# Minibinder design against ribosomal protein bL21

The target was the bacterial large ribosomal subunit protein bL21.

Target sequence: MFAIIETGGKQIKVEEGQEIFVEKLDVNEGDTFTFDKVLFVGGDSVKVGAPTVEGATVTATVNKQGRGKKITVFTYKRRKNSKRKKGHRQPYTKLTIDKINA

Starting binder: SLYARAMALLTRILESFDSRIHSITLTVMRAAQRMKRTGDVRALLRTARNGRRDFRRYFASPEADVSERDKRRVMRLIDEAIRVIREAQ

All structures and binding effects described here were computed, not measured.

## Round 1: Q33I

In helix 2 of the binder, Q33 lay against the target's V48 and hydrogen-bonded to its backbone. Swapping it for isoleucine probably left the binder holding the target less tightly.

I33 still touched V48 but had no polar group for the hydrogen bond. Its stiff, branched side chain may also have fitted poorly beside this target loop. The starting design was kept.

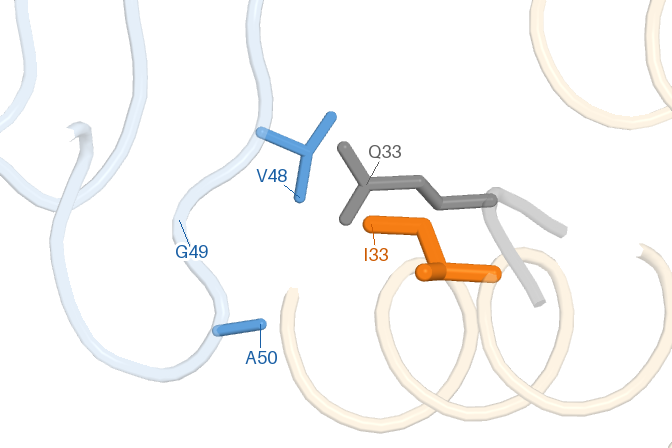
Q33I beside target V48, G49 and A50, with the old side chain in gray, the new one in orange and target residues in blue. Throughout, dashed lines are the polar contacts of just the one model drawn; the text goes by what most predictions agree on, which may be fewer bonds.

## Round 2: R30N

Binder R30, also in helix 2, donated a hydrogen bond to the backbone of target G49. R30N likely made a far poorer binder than the starting design.

The variant could not be placed reliably on the target, so its contacts are unknown. Asparagine is shorter and uncharged, and may have lacked the reach to hold this loop. R30 stayed.

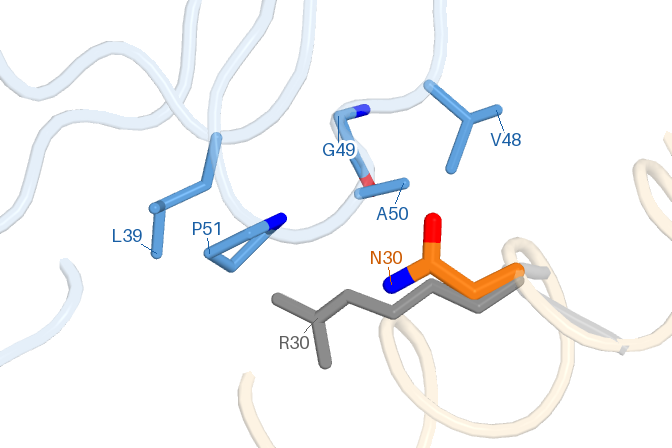
R30N laid onto the earlier design's pose, near target L39, V48, G49 and P51.

## Round 3: L14W

L14 in binder helix 1 nestled against target F2, I4 and F40 and made a backbone hydrogen bond to target K13. The L14W swap was predicted to compromise affinity severely.

No trustworthy binding arrangement emerged. Tryptophan's double ring was plausibly too large for the hydrophobic space that leucine filled, and the swap was dropped.

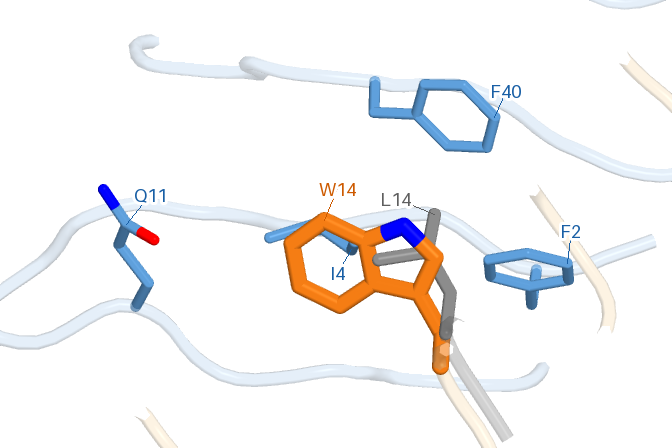
L14W with target F2, I4, Q11 and F40.

## Round 4: F17N

F17 sat in the binder loop between helices 1 and 2, without any lasting contact with the target. With F17N, the binder probably gripped the target much more tightly.

N17 made no consistent contact either, so the contacts do not explain the gain. Asparagine often suits turns, and a polar residue may have settled the loop better than a large hydrophobic ring. This became the best design so far.

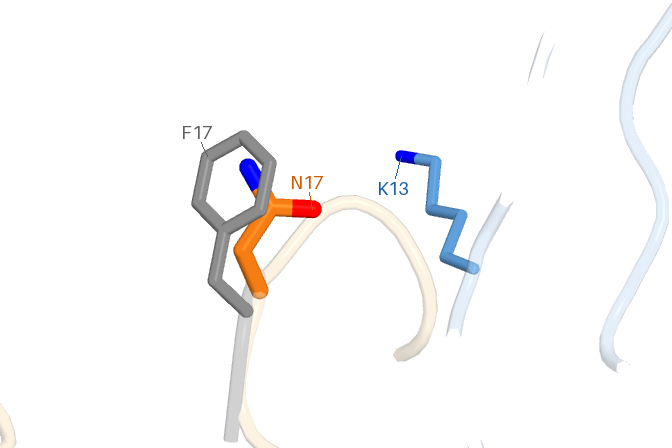
F17N near target K13.

## Round 5: H22L

H22 in binder helix 2 touched target I4 and K13 and hydrogen-bonded to the backbone of target Q11. H22L likely gave a better binder than the best design so far.

L22 gave up the hydrogen bond and rested against I4 and Q11. Elsewhere, binder L26 reached I4, binder R30 leaned on target G49, and binder S16 gained a backbone hydrogen bond to K13. A compact nonpolar side chain seems to have completed the hydrophobic cluster around I4 better than histidine. H22L was carried forward.

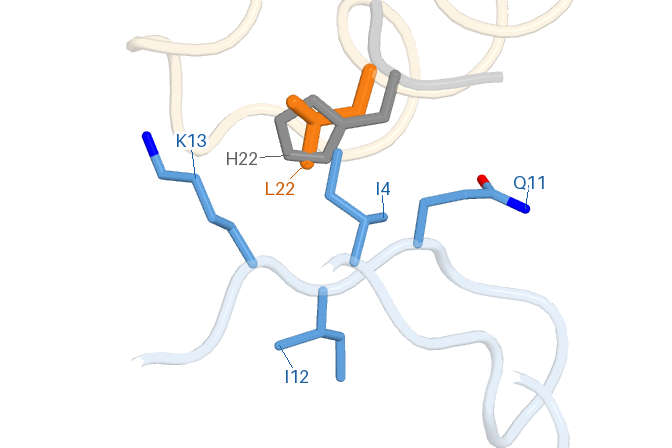
H22L with target I4, Q11, I12 and K13.

## Round 6: E15R

The binder's E15, in helix 1, made a backbone hydrogen bond to target K13. E15R was predicted to leave affinity about unchanged.

R15 kept the same bond. A backbone interaction depends little on the side chain, which may be why reversing the charge was tolerated. The swap was not adopted in this round.

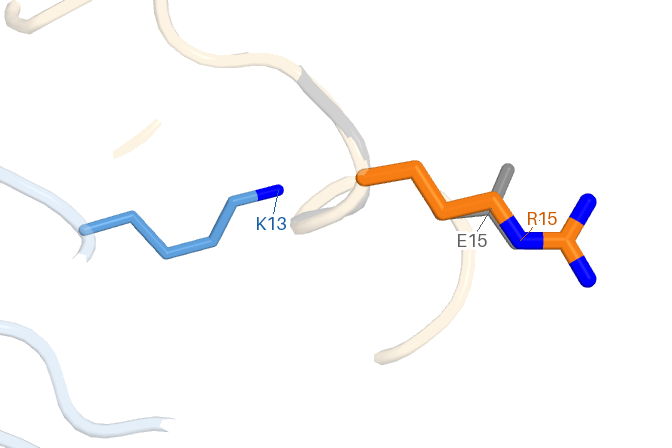
E15R beside target K13.

## Round 7: L22M

Binder L22 lay against target I4 and Q11. Replacing it with methionine probably loosened the binder's hold.

M22 kept those contacts and extended to target I12 and K13, while binder S23 lost touch with Q11. The longer, more flexible chain may have fitted less snugly despite reaching more residues. L22 was retained.

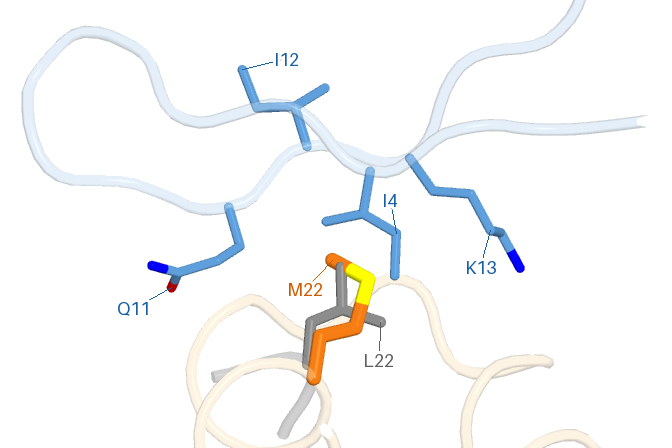
L22M with target I4, Q11, I12 and K13.

## Round 8: A6V

A6 in binder helix 1 had no regular contact with the target. The A6V variant was likely on par with the best design so far.

V6 also stayed clear of the target, so its extra hydrophobic bulk presumably had nothing to offer the interface. A6 was kept.

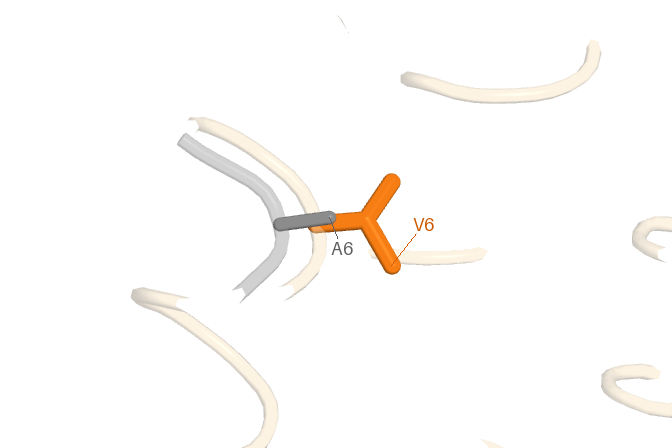
A6V, with no target residue close enough to be drawn.

## Round 9: N17D

In the best design so far, binder loop residue N17 only grazed target K13. N17D was expected to have little effect on affinity.

D17 formed a salt bridge with K13. Charge pairs open to water often repay little more than the cost of ordering and desolvating them, which could explain the tie. N17 remained.

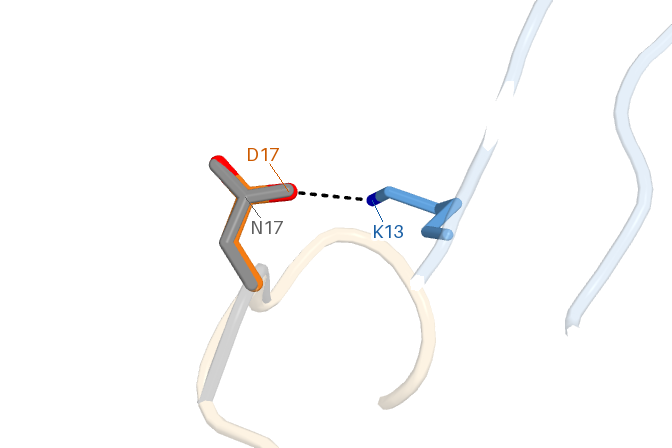
N17D beside target K13.

## Round 10: M29Y

M29 in binder helix 2 rested against target F40. Changing it to tyrosine probably left the binder attached much less tightly.

Y29 touched both F40 and target V48. A large, rigid ring may have crowded this part of the interface and kept the helix from seating well. The swap was discarded.

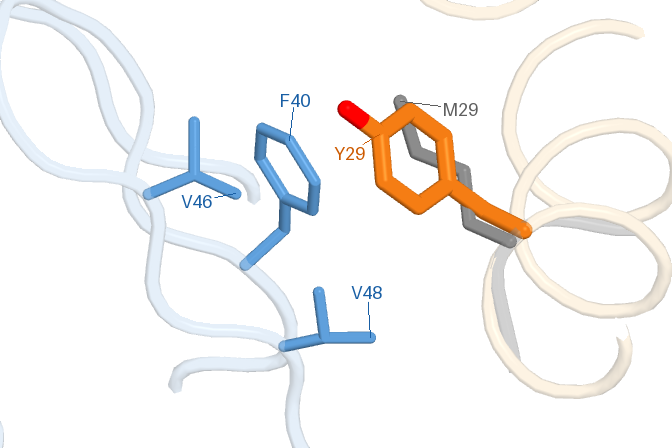
M29Y with target F40, V46 and V48.

## Round 11: Q33A

By this stage binder Q33 only brushed target V48. With Q33A, the binder was likely about as good as the best design so far.

A33 made no lasting contact, and binder R30 picked up one with target P51. Glutamine appeared dispensable in this background, which suggests that the setback in round 1 may have owed more to isoleucine's shape than to the missing hydrogen bond. Q33 was left in place.

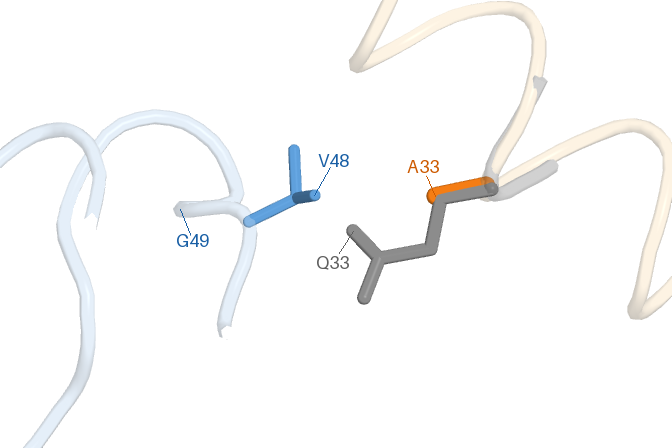
Q33A near target V48 and G49.

## Round 12: L14W + S19D + L22R

Binder L14 touched target F2, I4 and F40, with a backbone hydrogen bond to K13. In helix 2, binder S19 hydrogen-bonded to the side chain and backbone of target Q11, and binder L22 lay against I4 and Q11. Together, L14W + S19D + L22R were predicted to cut affinity sharply.

The binder moved on the target. W14 left F2 and F40 for a site along I4, Q11, I12 and K13, D19 made no consistent contact, and R22 hydrogen-bonded to the Q11 backbone. Binder E15 and S16 lost their bonds to K13 and binder S23 left Q11, while binder M7 met F2 and F40 and binder Y3 bonded to the backbone of target G43.

Bulk and charge probably disrupted the hydrophobic cluster and the polar anchor beside it. L14W had been damaging alone, so the effects of S19D and L22R could not be judged separately. None was kept.

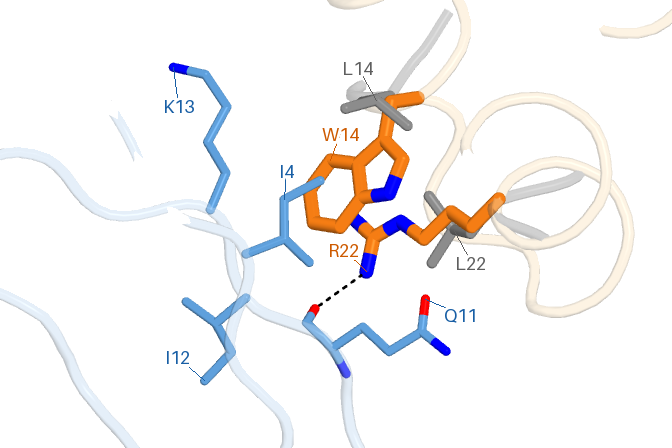
L14W + L22R with target I4, Q11, I12 and K13, the old binder laid onto the new pose.

## Round 13: E15R + S23R + M29A

Binder E15 had its backbone hydrogen bond to target K13, binder S23 in helix 2 touched target Q11, and binder M29 touched target F40. The combination E15R + S23R + M29A probably tightened binding.

R15 now lay against target F2, R23 stayed on Q11, and A29 only skimmed target V48. Binder M7 gained contacts with target V46 and V48, as did binder T11 with F2. Binder L14 and S16 lost their backbone bonds to K13, and binder R30 no longer leaned on target G49.

A smaller residue at 29 may have let helix 1 settle closer to the hydrophobic surface. E15R had been neutral alone and the other swaps were not tested singly, so the gain belongs to the set. All three entered the best design so far.

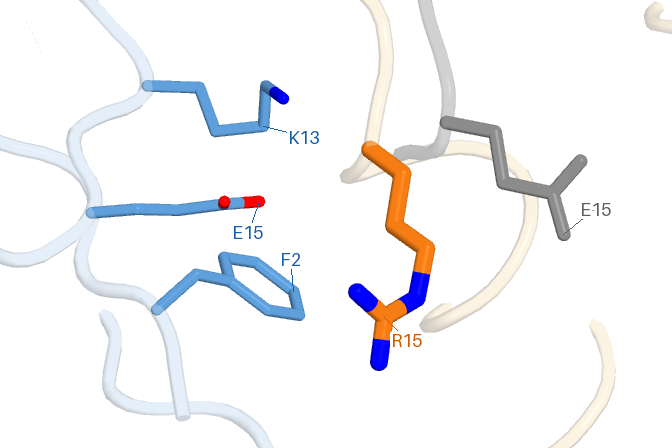
E15R in the binder, with the target's F2, K13 and E15.

## Round 14: L26Q

L26 in binder helix 2 sat against target I4, L39 and F40. L26Q likely produced a much poorer binder than the best design so far.

Q26 hydrogen-bonded to the backbone of target L39 and P51 and touched V48, but left I4 and F40. Binder T11 also lost F40, binder L22 lost target K13, and binder S19 lost a hydrogen bond to target Q11. The new polar bonds apparently could not replace leucine's hydrophobic packing, and L26 stayed.

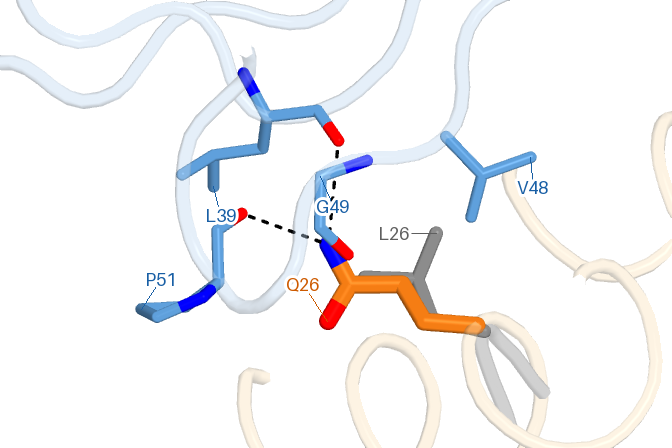
L26Q with target L39, V48, G49 and P51, the old binder laid onto the new pose.

## Round 15: L14F

Binder L14 still filled the space by target F2, I4 and F40. The L14F swap was predicted to reduce affinity.

F14 touched the same residues and restored the backbone hydrogen bond to target K13. Along helix 1, however, binder M7 traded target V48 for F40, binder T11 lost F40, and binder R15 lost F2. The ring may have nudged the helix out of its seat. The swap was not taken up.

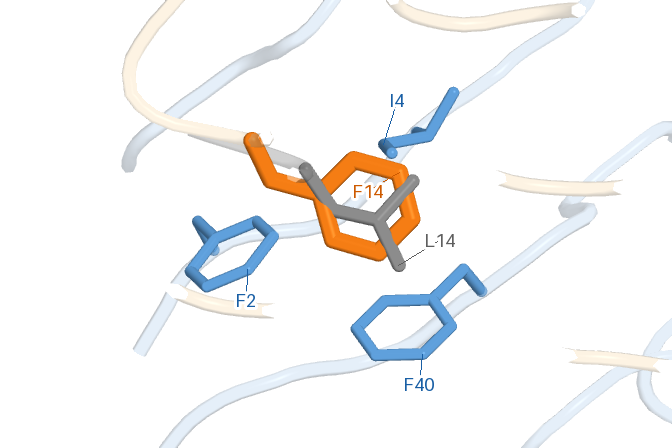
L14F with target F2, I4 and F40.

## Round 16: L14V

The same binder leucine, in contact with target F2, I4 and F40, was next shortened to valine. L14V probably weakened the binder's grip greatly.

V14 still reached those residues, though binder T11 lost F40. Valine likely underfilled the site, and it also favors helices less than leucine does. With both larger and smaller residues faring worse, the position seemed to need leucine's size and shape. L14 was kept.

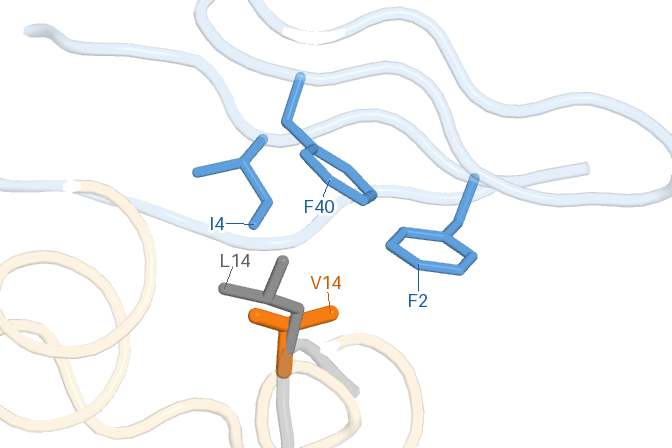
L14V with target F2, I4 and F40.

## Round 17: R15L + R23Y + Q33K

Binder R15, R23 and Q33 touched target F2, Q11 and V48, respectively. The R15L + R23Y + Q33K variant was likely level with the best design so far.

Each new side chain kept its predecessor's partner, and K33 added a hydrogen bond to the V48 backbone. These positions seemed to accept varied chemistry, although gains and losses within the set could have cancelled. The swaps were not carried forward.

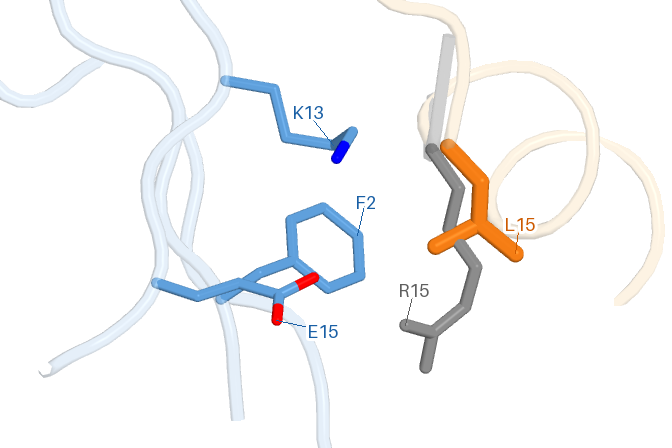
R15L in the binder, with the target's F2, K13 and E15.

## Round 18: R23K

Binder R23 lay alongside target Q11. R23K was predicted to preserve affinity.

K23 held the same contact, while binder T11 slipped off target F40. Lysine resembles arginine in its long chain and positive charge, which probably sufficed here. R23 remained.

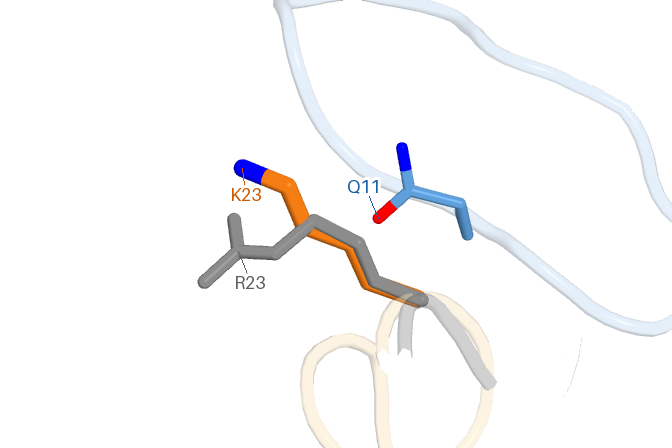
R23K beside target Q11.

## Round 19: Y3F

Y3, near the start of binder helix 1, made only glancing contact with target V46 and V48. Y3F probably left the binder holding about as tightly as before.

F3 had no consistent target contact, and binder M7 gained one with target F40. The tyrosine hydroxyl presumably contributed little at this edge. Y3 was retained.

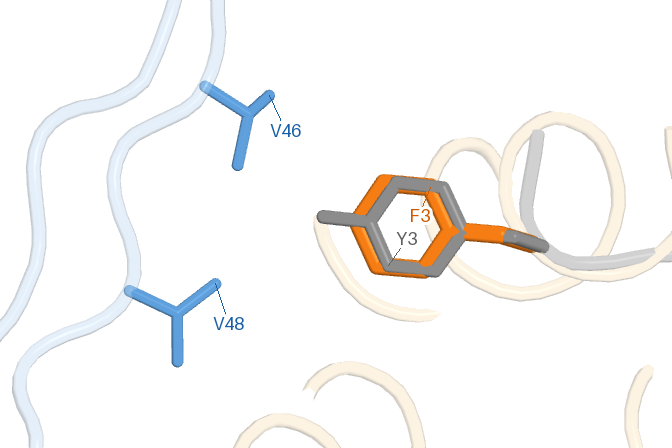
Y3F near target V46 and V48.

## The final design

The best design overall came from round 13 and carried E15R + F17N + H22L + S23R + M29A. It was predicted to bind far better than the starting design, with a confidently modelled interface.

Final binder: SLYARAMALLTRILRSNDSRILRITLTVARAAQRMKRTGDVRALLRTARNGRRDFRRYFASPEADVSERDKRRVMRLIDEAIRVIREAQ

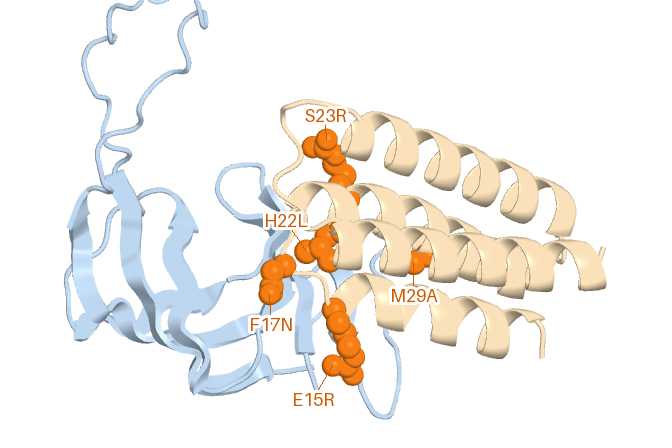
The final complex, with the target in pale blue, the binder in pale orange and the side chains that differ from the start as orange spheres.

## What this target wants from a binder

The predictions favored close hydrophobic packing over the target's strand residues F2, I4, L39 and F40, carried by leucines at binder positions 14, 22 and 26. Larger and smaller residues both fared worse at 14, leucine beat histidine and methionine at 22, and glutamine at 26 was very costly.

Around that core, binder M7 covered target V46 and V48, binder T11 met F2 and F40, and binder S19 hydrogen-bonded to target Q11, though none of these was swapped alone. Arginine was strongly preferred to asparagine at binder position 30, despite having no regular contact in the final model. Loop position 17 favored a small polar residue, asparagine or aspartate, over phenylalanine. Binder positions 3, 6, 15 and 23 tolerated the swaps tried, and 33 accepted alanine or, in combination, lysine.

The predictions argued against aromatic bulk at binder positions 14 and 29, isoleucine at 33, and polar side chains in the leucine core. They favored a snug fit over additional contacts, since a new salt bridge or hydrogen bond did not by itself bring a better design.